# Fitting an antibody to a STAS domain

How does an antibody grip a surface where greasy side chains sit among charged ones? Covering the greasy parts pays, but taking water away from a charge is costly unless a polar partner replaces it. That is the problem posed by this target, a STAS domain-containing protein from Actinoplanes.

Target sequence: MDQEHFTISSQPCRLNPDGIRECLILLTGEVDLAARDELRDTLLAVIDRERPDQLVVDLAEVTFLDSEAIGALLDGYLATLITRTVFQLTNANTMIRRVLQILDLQELLCPGS

Starting antibody Fv: VH: EVQLLESGGGLVQPGGSLRLSCAASGFTSKYDGMSWVRQAPGKGLEWVSAIDFLFGRTYYADSVKGRFTISRDNSKNTLYLQMNSLRAEDTAVYYCAKNNVEYNTLDFWGQGTLVTVSS VL: DIVMTQSPDSLAVSLGERATINCKSSQSLLLSFNGKNYLAWYQQKPGQPPKLLIYWASTRASGVPDRFSGSGSGTDFTLTISSLQAEDVAVYYCQQGYSETLTFGQGTKVEIK

Backbone model:
């Protein structure tokens, strides 16, 4: 019996060669209401505790992302405005990219402007 | 509509204490922040302190560190400035203001409350 | 703290003429990640609280007339009033928002000549 769960993994933050502190959060699986609070709390804790220059949320292993999970990601994005952290989503599959585009949130895939 | 109403100003002797309040209405976002800014009579603006709502972090100008404490009552949307060990140079109109966190600017201001520190 | 120095301290300009106010910061206000300069301009008329005019060095706040423009980057910034009106008599302040501890310039008083 397959388990349809999610994982949220904070990676150690790194100082990149350009002098940029980057933190990485890996998401896997079906990221929905069941993940919302843990995702929001993980994002806020990393942002507050680490104060990185860049926070990357890697979606390569995400198979499903709904409005509740996107709400948690937006909570993280809004918190990065306080800390001046560049917030980026990466490696979204075609389905997830389309969802973000429909919601007019494609800017989260391309940080800065 | 954002509205900010300061209170608690008055006359106080050097070394004394005073607590300013700012009642805020028209916004309740956890991503907002607030500042105190003062202006001595006939002088320029001096930022005094800020608090962010989400993390509760506080920030102070060097001129007031250790003497002033900013705080917020989340349930009443009220900002406070506890001022201890007051000096004559603290005499000013004190404004509360709402921080825009994206631009790090002060978008909305109250009308101010006068604090006079004099023997 | 980041020191903000304005020039001149006062300025007298004929109605309809150009007013120019300079602001210099003791360190760069440019955040390289987003390309934004954290420099704002405020107008304060007698007996009133300050009003935001410009943020991000050059973006007008809502409701601010087109005659107000900001320019500059890094450490050197300029506020220009292209055609001075009677209601523009005020003290103007620059403010850095790069640091967590905000600072203002000393102010520039603009008068009608």

Every structure and binding outcome here is a computed prediction, and none comes from an assay. Numbering runs sequentially along each chain. Binder residues are labelled VH or VL, and unlabelled residues belong to the target. Each round makes replacements in the working design, the best one so far.

## The L1, H1 and H2 loops

Round 1 makes VL N34→T in CDR-L1. The starting design has no reliable placement on the target, so the asparagine has no assignable partners. I'd call this replacement a loser for predicted binding. The placement stays uncertain with threonine, leaving no contacts to explain why.

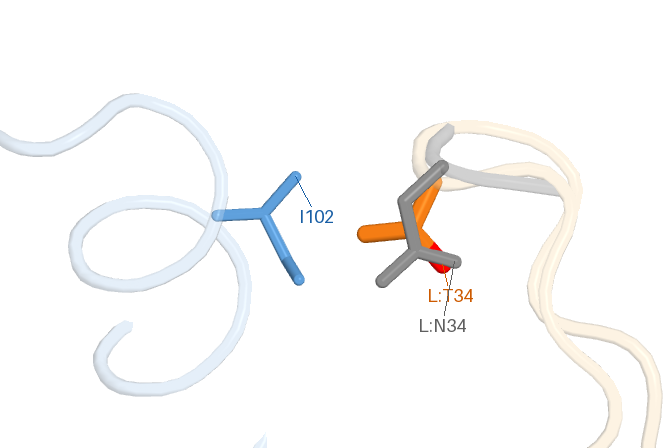
VL N34→T near target I102, with the old binder laid onto the new pose, the old side chain gray, the new one orange and target residues blue. In every panel, a dashed line is a polar contact in that particular model; a bond that most other predictions lack is treated as absent in the text.

Round 2 tries VH D52→S, removing a CDR-H2 charge whose partners are likewise unknown. Predicted engagement of the target wanes. This variant does not settle convincingly either, so the cause is unclear.

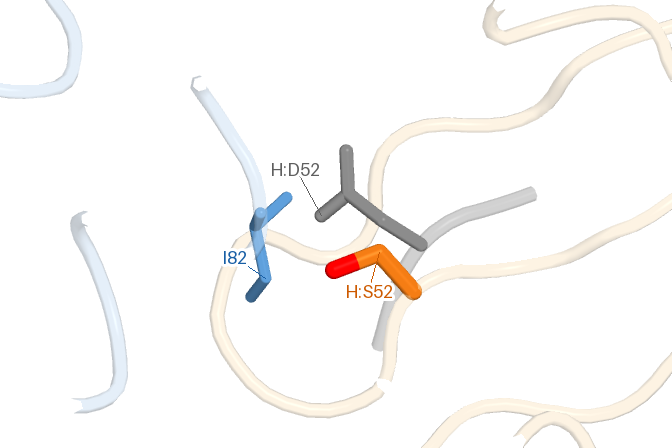
VH D52→S beside target I82.

Round 3 combines VH Y31→F/F55→V, removing a hydroxyl in CDR-H1 and a ring in CDR-H2, neither with established contacts. The call on predicted binding is unfavorable. There is still no trustworthy pose to interpret, and the starting design stays.

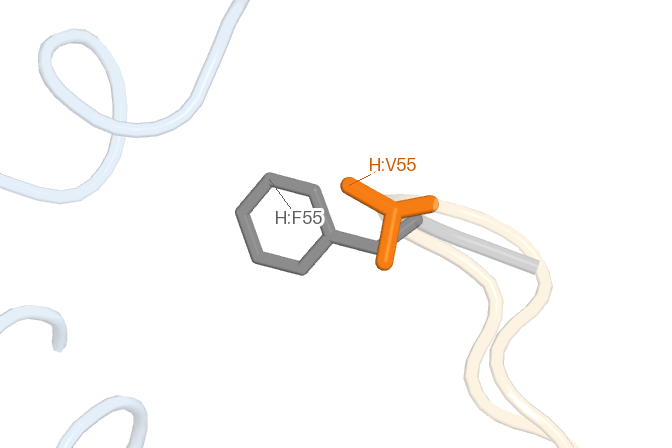
VH F55→V, with the old binder laid onto the new pose and no target residue close enough to draw.

## CDR-H3 and CDR-H2

Round 4 makes VH N104→W, exchanging a small CDR-H3 amide with no defined partner for a broad indole. Against the working design, the variant has a large predicted advantage and takes its place.

A credible pose now emerges. The tryptophan lies against target L81 and R84 and hydrogen bonds to the backbone of L81. Indole offers both a hydrogen bond donor and a flat face suited to leucine and arginine, a combination that probably anchors the loop.

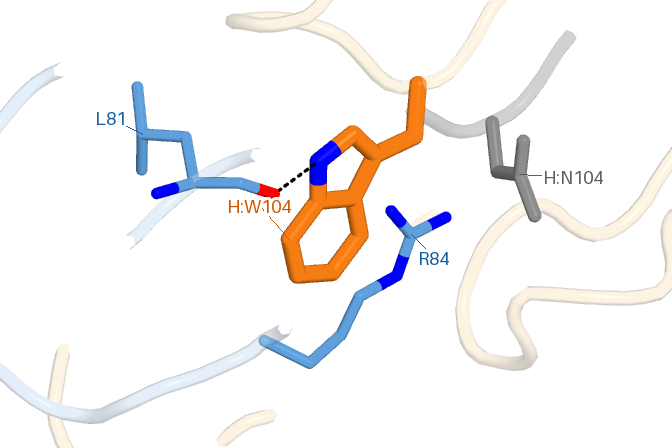
VH N104→W with target L81 and R84.

Round 5 tries VH F55→Y/W104→R. The phenylalanine rests on target I47, D48, A79, I82 and T83, while the tryptophan holds L81 and R84. In this variant, modelled recognition is poorer than in the working design.

The antibody adopts a different pose, with the tyrosine touching L24 and hydrogen bonding to D58, and the arginine touching P12 and hydrogen bonding to Q11. A hydroxyl may suit the original greasy patch poorly, or a positive charge may be unwelcome beside R84, but the pair cannot separate these explanations.

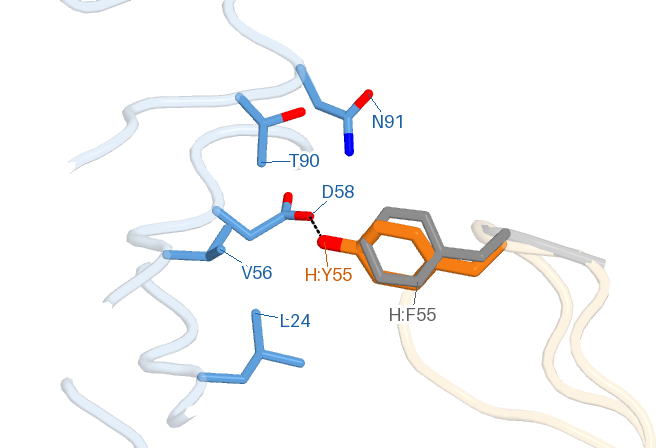
VH F55→Y with target L24, V56, D58, T90 and N91, the old binder laid onto the new pose.

Round 6 brings VH R57→Y/V101→Y. The CDR-H2 arginine forms a salt bridge with target D48 and bonds to its backbone, but also lies against the similarly charged R51. The CDR-H3 valine touches L81 and I82. Carrying both tyrosines, the binder is predicted to interact more strongly, and both are kept.

VH Y57 hydrogen bonds to D48 and leans on R51, plausibly relieving repulsion, while VH Y101 covers L81 and I82 with a larger side chain. Other contacts shift: VH E102 meets L81 as VH W104 stops packing there, and VL L31 reaches R84. Neither replacement can claim the gain alone.

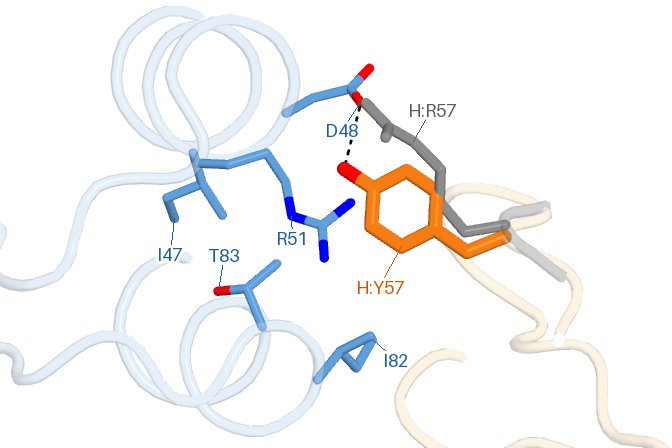
VH R57→Y among target I47, D48, R51, I82 and T83.

## The CDR-L1 edge

Round 7 makes VL F33→Q, where the ring touches target I20 and V86, both in strands. I'd call it a winner for predicted binding, and it joins the working design.

Glutamine keeps both neighbors, and elsewhere VH Y59 gains a hydrogen bond to R51. Perhaps an amide tolerates partial exposure to water better than a ring does, though the local contacts do not explain the gain.

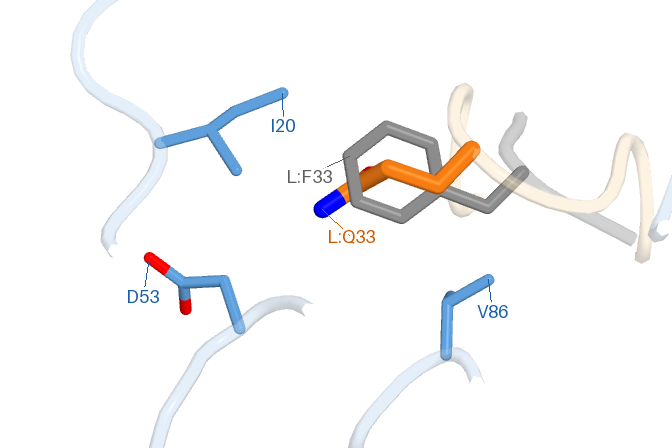
VL F33→Q with target I20, D53 and V86.

## Around the target's helices

Round 8 tries VH W104→G, removing the side chain from the residue that rests on target R84 and bonds to the L81 backbone. Predicted engagement falls sharply.

Glycine makes no lasting contact. VH F55 also loses I82 and VH Y101 loses L81, suggesting that the indole helps position other interface residues as well as making its own contacts.

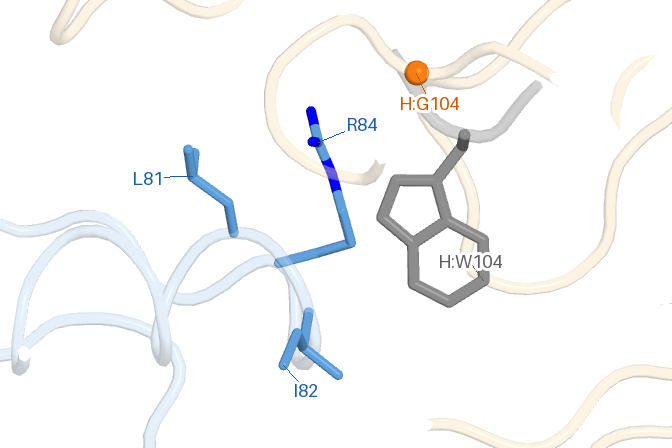
VH W104→G with target L81, I82 and R84.

Round 9 makes VH F55→W, enlarging the ring that sits against target I47, D48, A79 and I82. The verdict on computed binding is unfavorable.

Tryptophan retains those partners and adds L44, so lost contacts are no explanation. Phenylalanine may simply fit this space between helices with less strain.

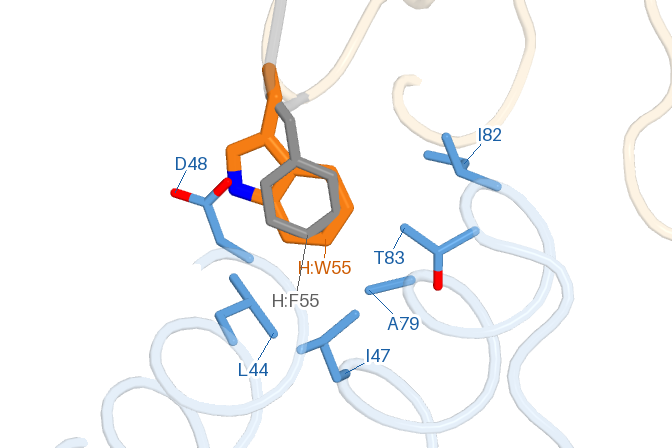
VH F55→W among target L44, I47, D48, A79, I82 and T83.

Round 10 pairs VH F55→S/VL L31→F, changing that same ring and a CDR-L1 leucine that touches target R84. In predicted binding, the advantage goes to the working design by a wide margin.

The variant has no dependable pose. A small polar serine could leave the hydrophobic patch uncovered, although extra bulk beside R84 may also contribute.

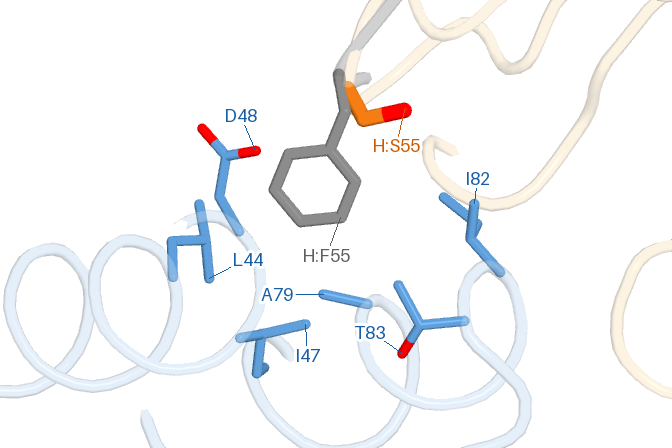
VH F55→S with target L44, I47, D48, A79, I82 and T83, the variant laid onto the earlier design's pose.

Round 11 tries VH Y57→W, where tyrosine hydrogen bonds to target D48 and lies along R51. Modelled recognition is poorer in the variant.

Tryptophan still bonds to D48 and presses against D48, R51 and T83, but a salt bridge between VL E100 and target R51 disappears. The larger ring may disturb the arrangement around that arginine.

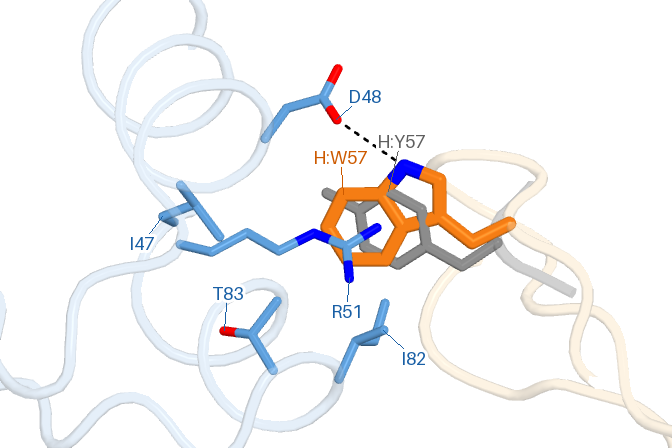
VH Y57→W among target I47, D48, R51, I82 and T83.

Round 12 makes VH D52→W at an aspartate now resting against target I82. With this replacement, the binder is expected to form a far weaker interaction.

Despite its size, tryptophan only grazes I82. VH F55 and VH Y101 both lose that residue, and VH W104 loses its backbone hydrogen bond. The bulk seems to displace its neighbors. Since serine also fared worse earlier, smallness alone is probably insufficient here.

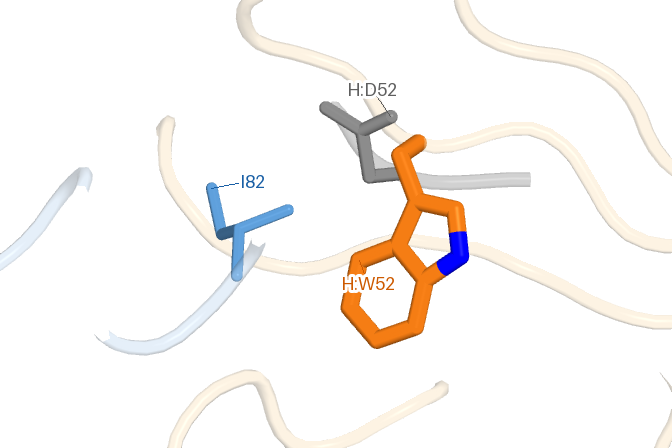
VH D52→W beside target I82.

## Across the VH and VL loops

Round 13 combines VH Y101→V/VL N34→L. The tyrosine covers target L81 and I82, while the asparagine just brushes G112. I'd call the pair a loser for predicted binding, and by a lot.

Leucine reaches V86, P111 and G112, but valine holds only L81, and VH Y59 loses its bond to R51. Reduced CDR-H3 coverage of I82 is a plausible cause, though this round does not isolate it.

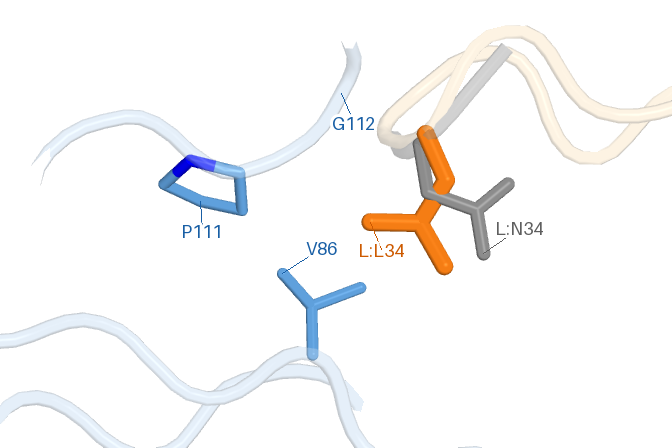
VL N34→L with target V86, P111 and G112.

Round 14 makes VH Y31→Q in CDR-H1, where tyrosine hydrogen bonds to target D75 and lies over L78 and A79. Computed engagement drops steeply.

Glutamine keeps only L78, and the bond from VH Y59 to R51 is again lost. Tyrosine likely suits this helix because its rigid ring covers nonpolar surface while delivering a hydroxyl to the carboxylate.

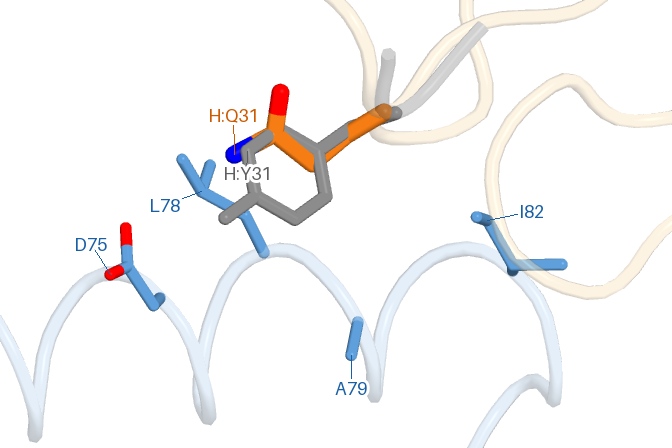
VH Y31→Q with target D75, L78, A79 and I82.

Round 15 combines VH Y59→K/VL N34→L. The CDR-H2 tyrosine hydrogen bonds to target R51, and the asparagine skims G112. Carrying this pair, the binder has a stronger predicted interaction than the working design, and both replacements stay.

Lysine finds no steady partner, and the VL E100 salt bridge to R51 goes, so that bridge appears dispensable. Leucine settles against V86 and P111, while VL Q33 gains a hydrogen bond to Q54. Better hydrophobic contact at this edge may outweigh the losses, though lysine's share is unknown. Because leucine features in this gain too, suspicion for round 13 falls more heavily on VH Y101→V.

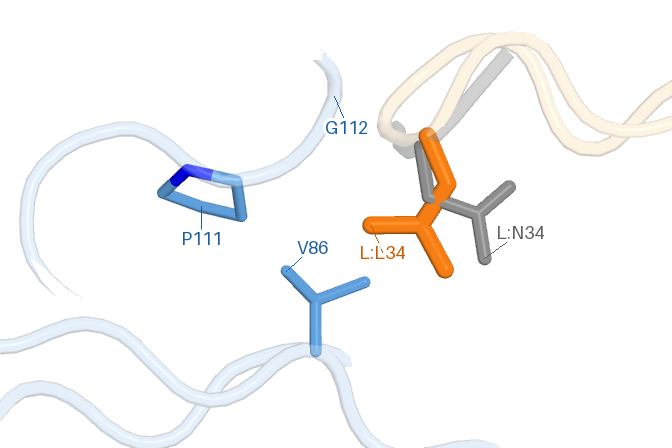
VL N34→L beside target V86, P111 and G112.

## The whole interface

The best design overall carries VH R57→Y/Y59→K/V101→Y/N104→W and VL F33→Q/N34→L. It is predicted to bind far better than the start, with a confidently modelled interface.

Final sequence: VH: EVQLLESGGGLVQPGGSLRLSCAASGFTSKYDGMSWVRQAPGKGLEWVSAIDFLFGYTKYADSVKGRFTISRDNSKNTLYLQMNSLRAEDTAVYYCAKNNYEYWTLDFWGQGTLVTVSS VL: DIVMTQSPDSLAVSLGERATINCKSSQSLLLSQLGKNYLAWYQQKPGQPPKLLIYWASTRASGVPDRFSGSGSGTDFTLTISSLQAEDVAVYYCQQGYSETLTFGQGTKVEIK

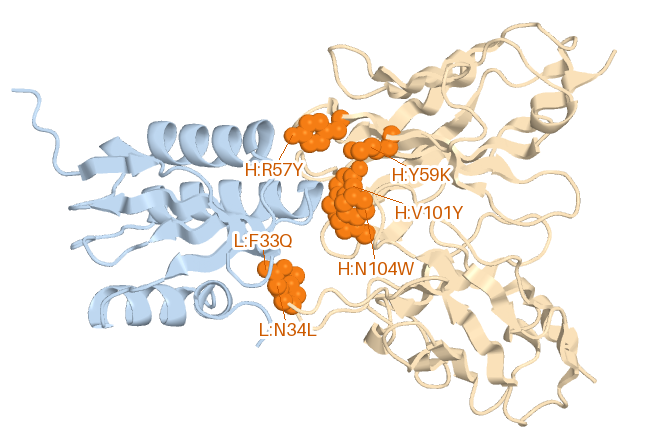
The final complex, with the target pale blue, the binder pale orange and side chains that differ from the start as orange spheres.

The predictions favor aromatic side chains gathered around the target's stretch from L78 to R84. The best supported are VH W104 at the L81 backbone and R84, VH Y31 reaching across L78 and A79 to D75, and VH F55 spanning I47, A79 and I82. Beside them, compact VH D52 suits the space next to I82, while VL L31, VL Y38 and the CDR-L3 backbone surround R84.

Tyrosine is preferred to tryptophan at VH 57, beside the opposite charges of D48 and R51, and glutamine to phenylalanine at VL 33. Paired replacements also point to tyrosine at VH 101 over L81 and I82, and leucine at VL 34 against V86 and P111.

The predictions disfavor stripping the rings from VH 31 or VH 104, and equally warn against putting tryptophan at VH 52, VH 55 or VH 57. On this surface, a larger side chain appears to help only where it fits without disturbing its neighbors.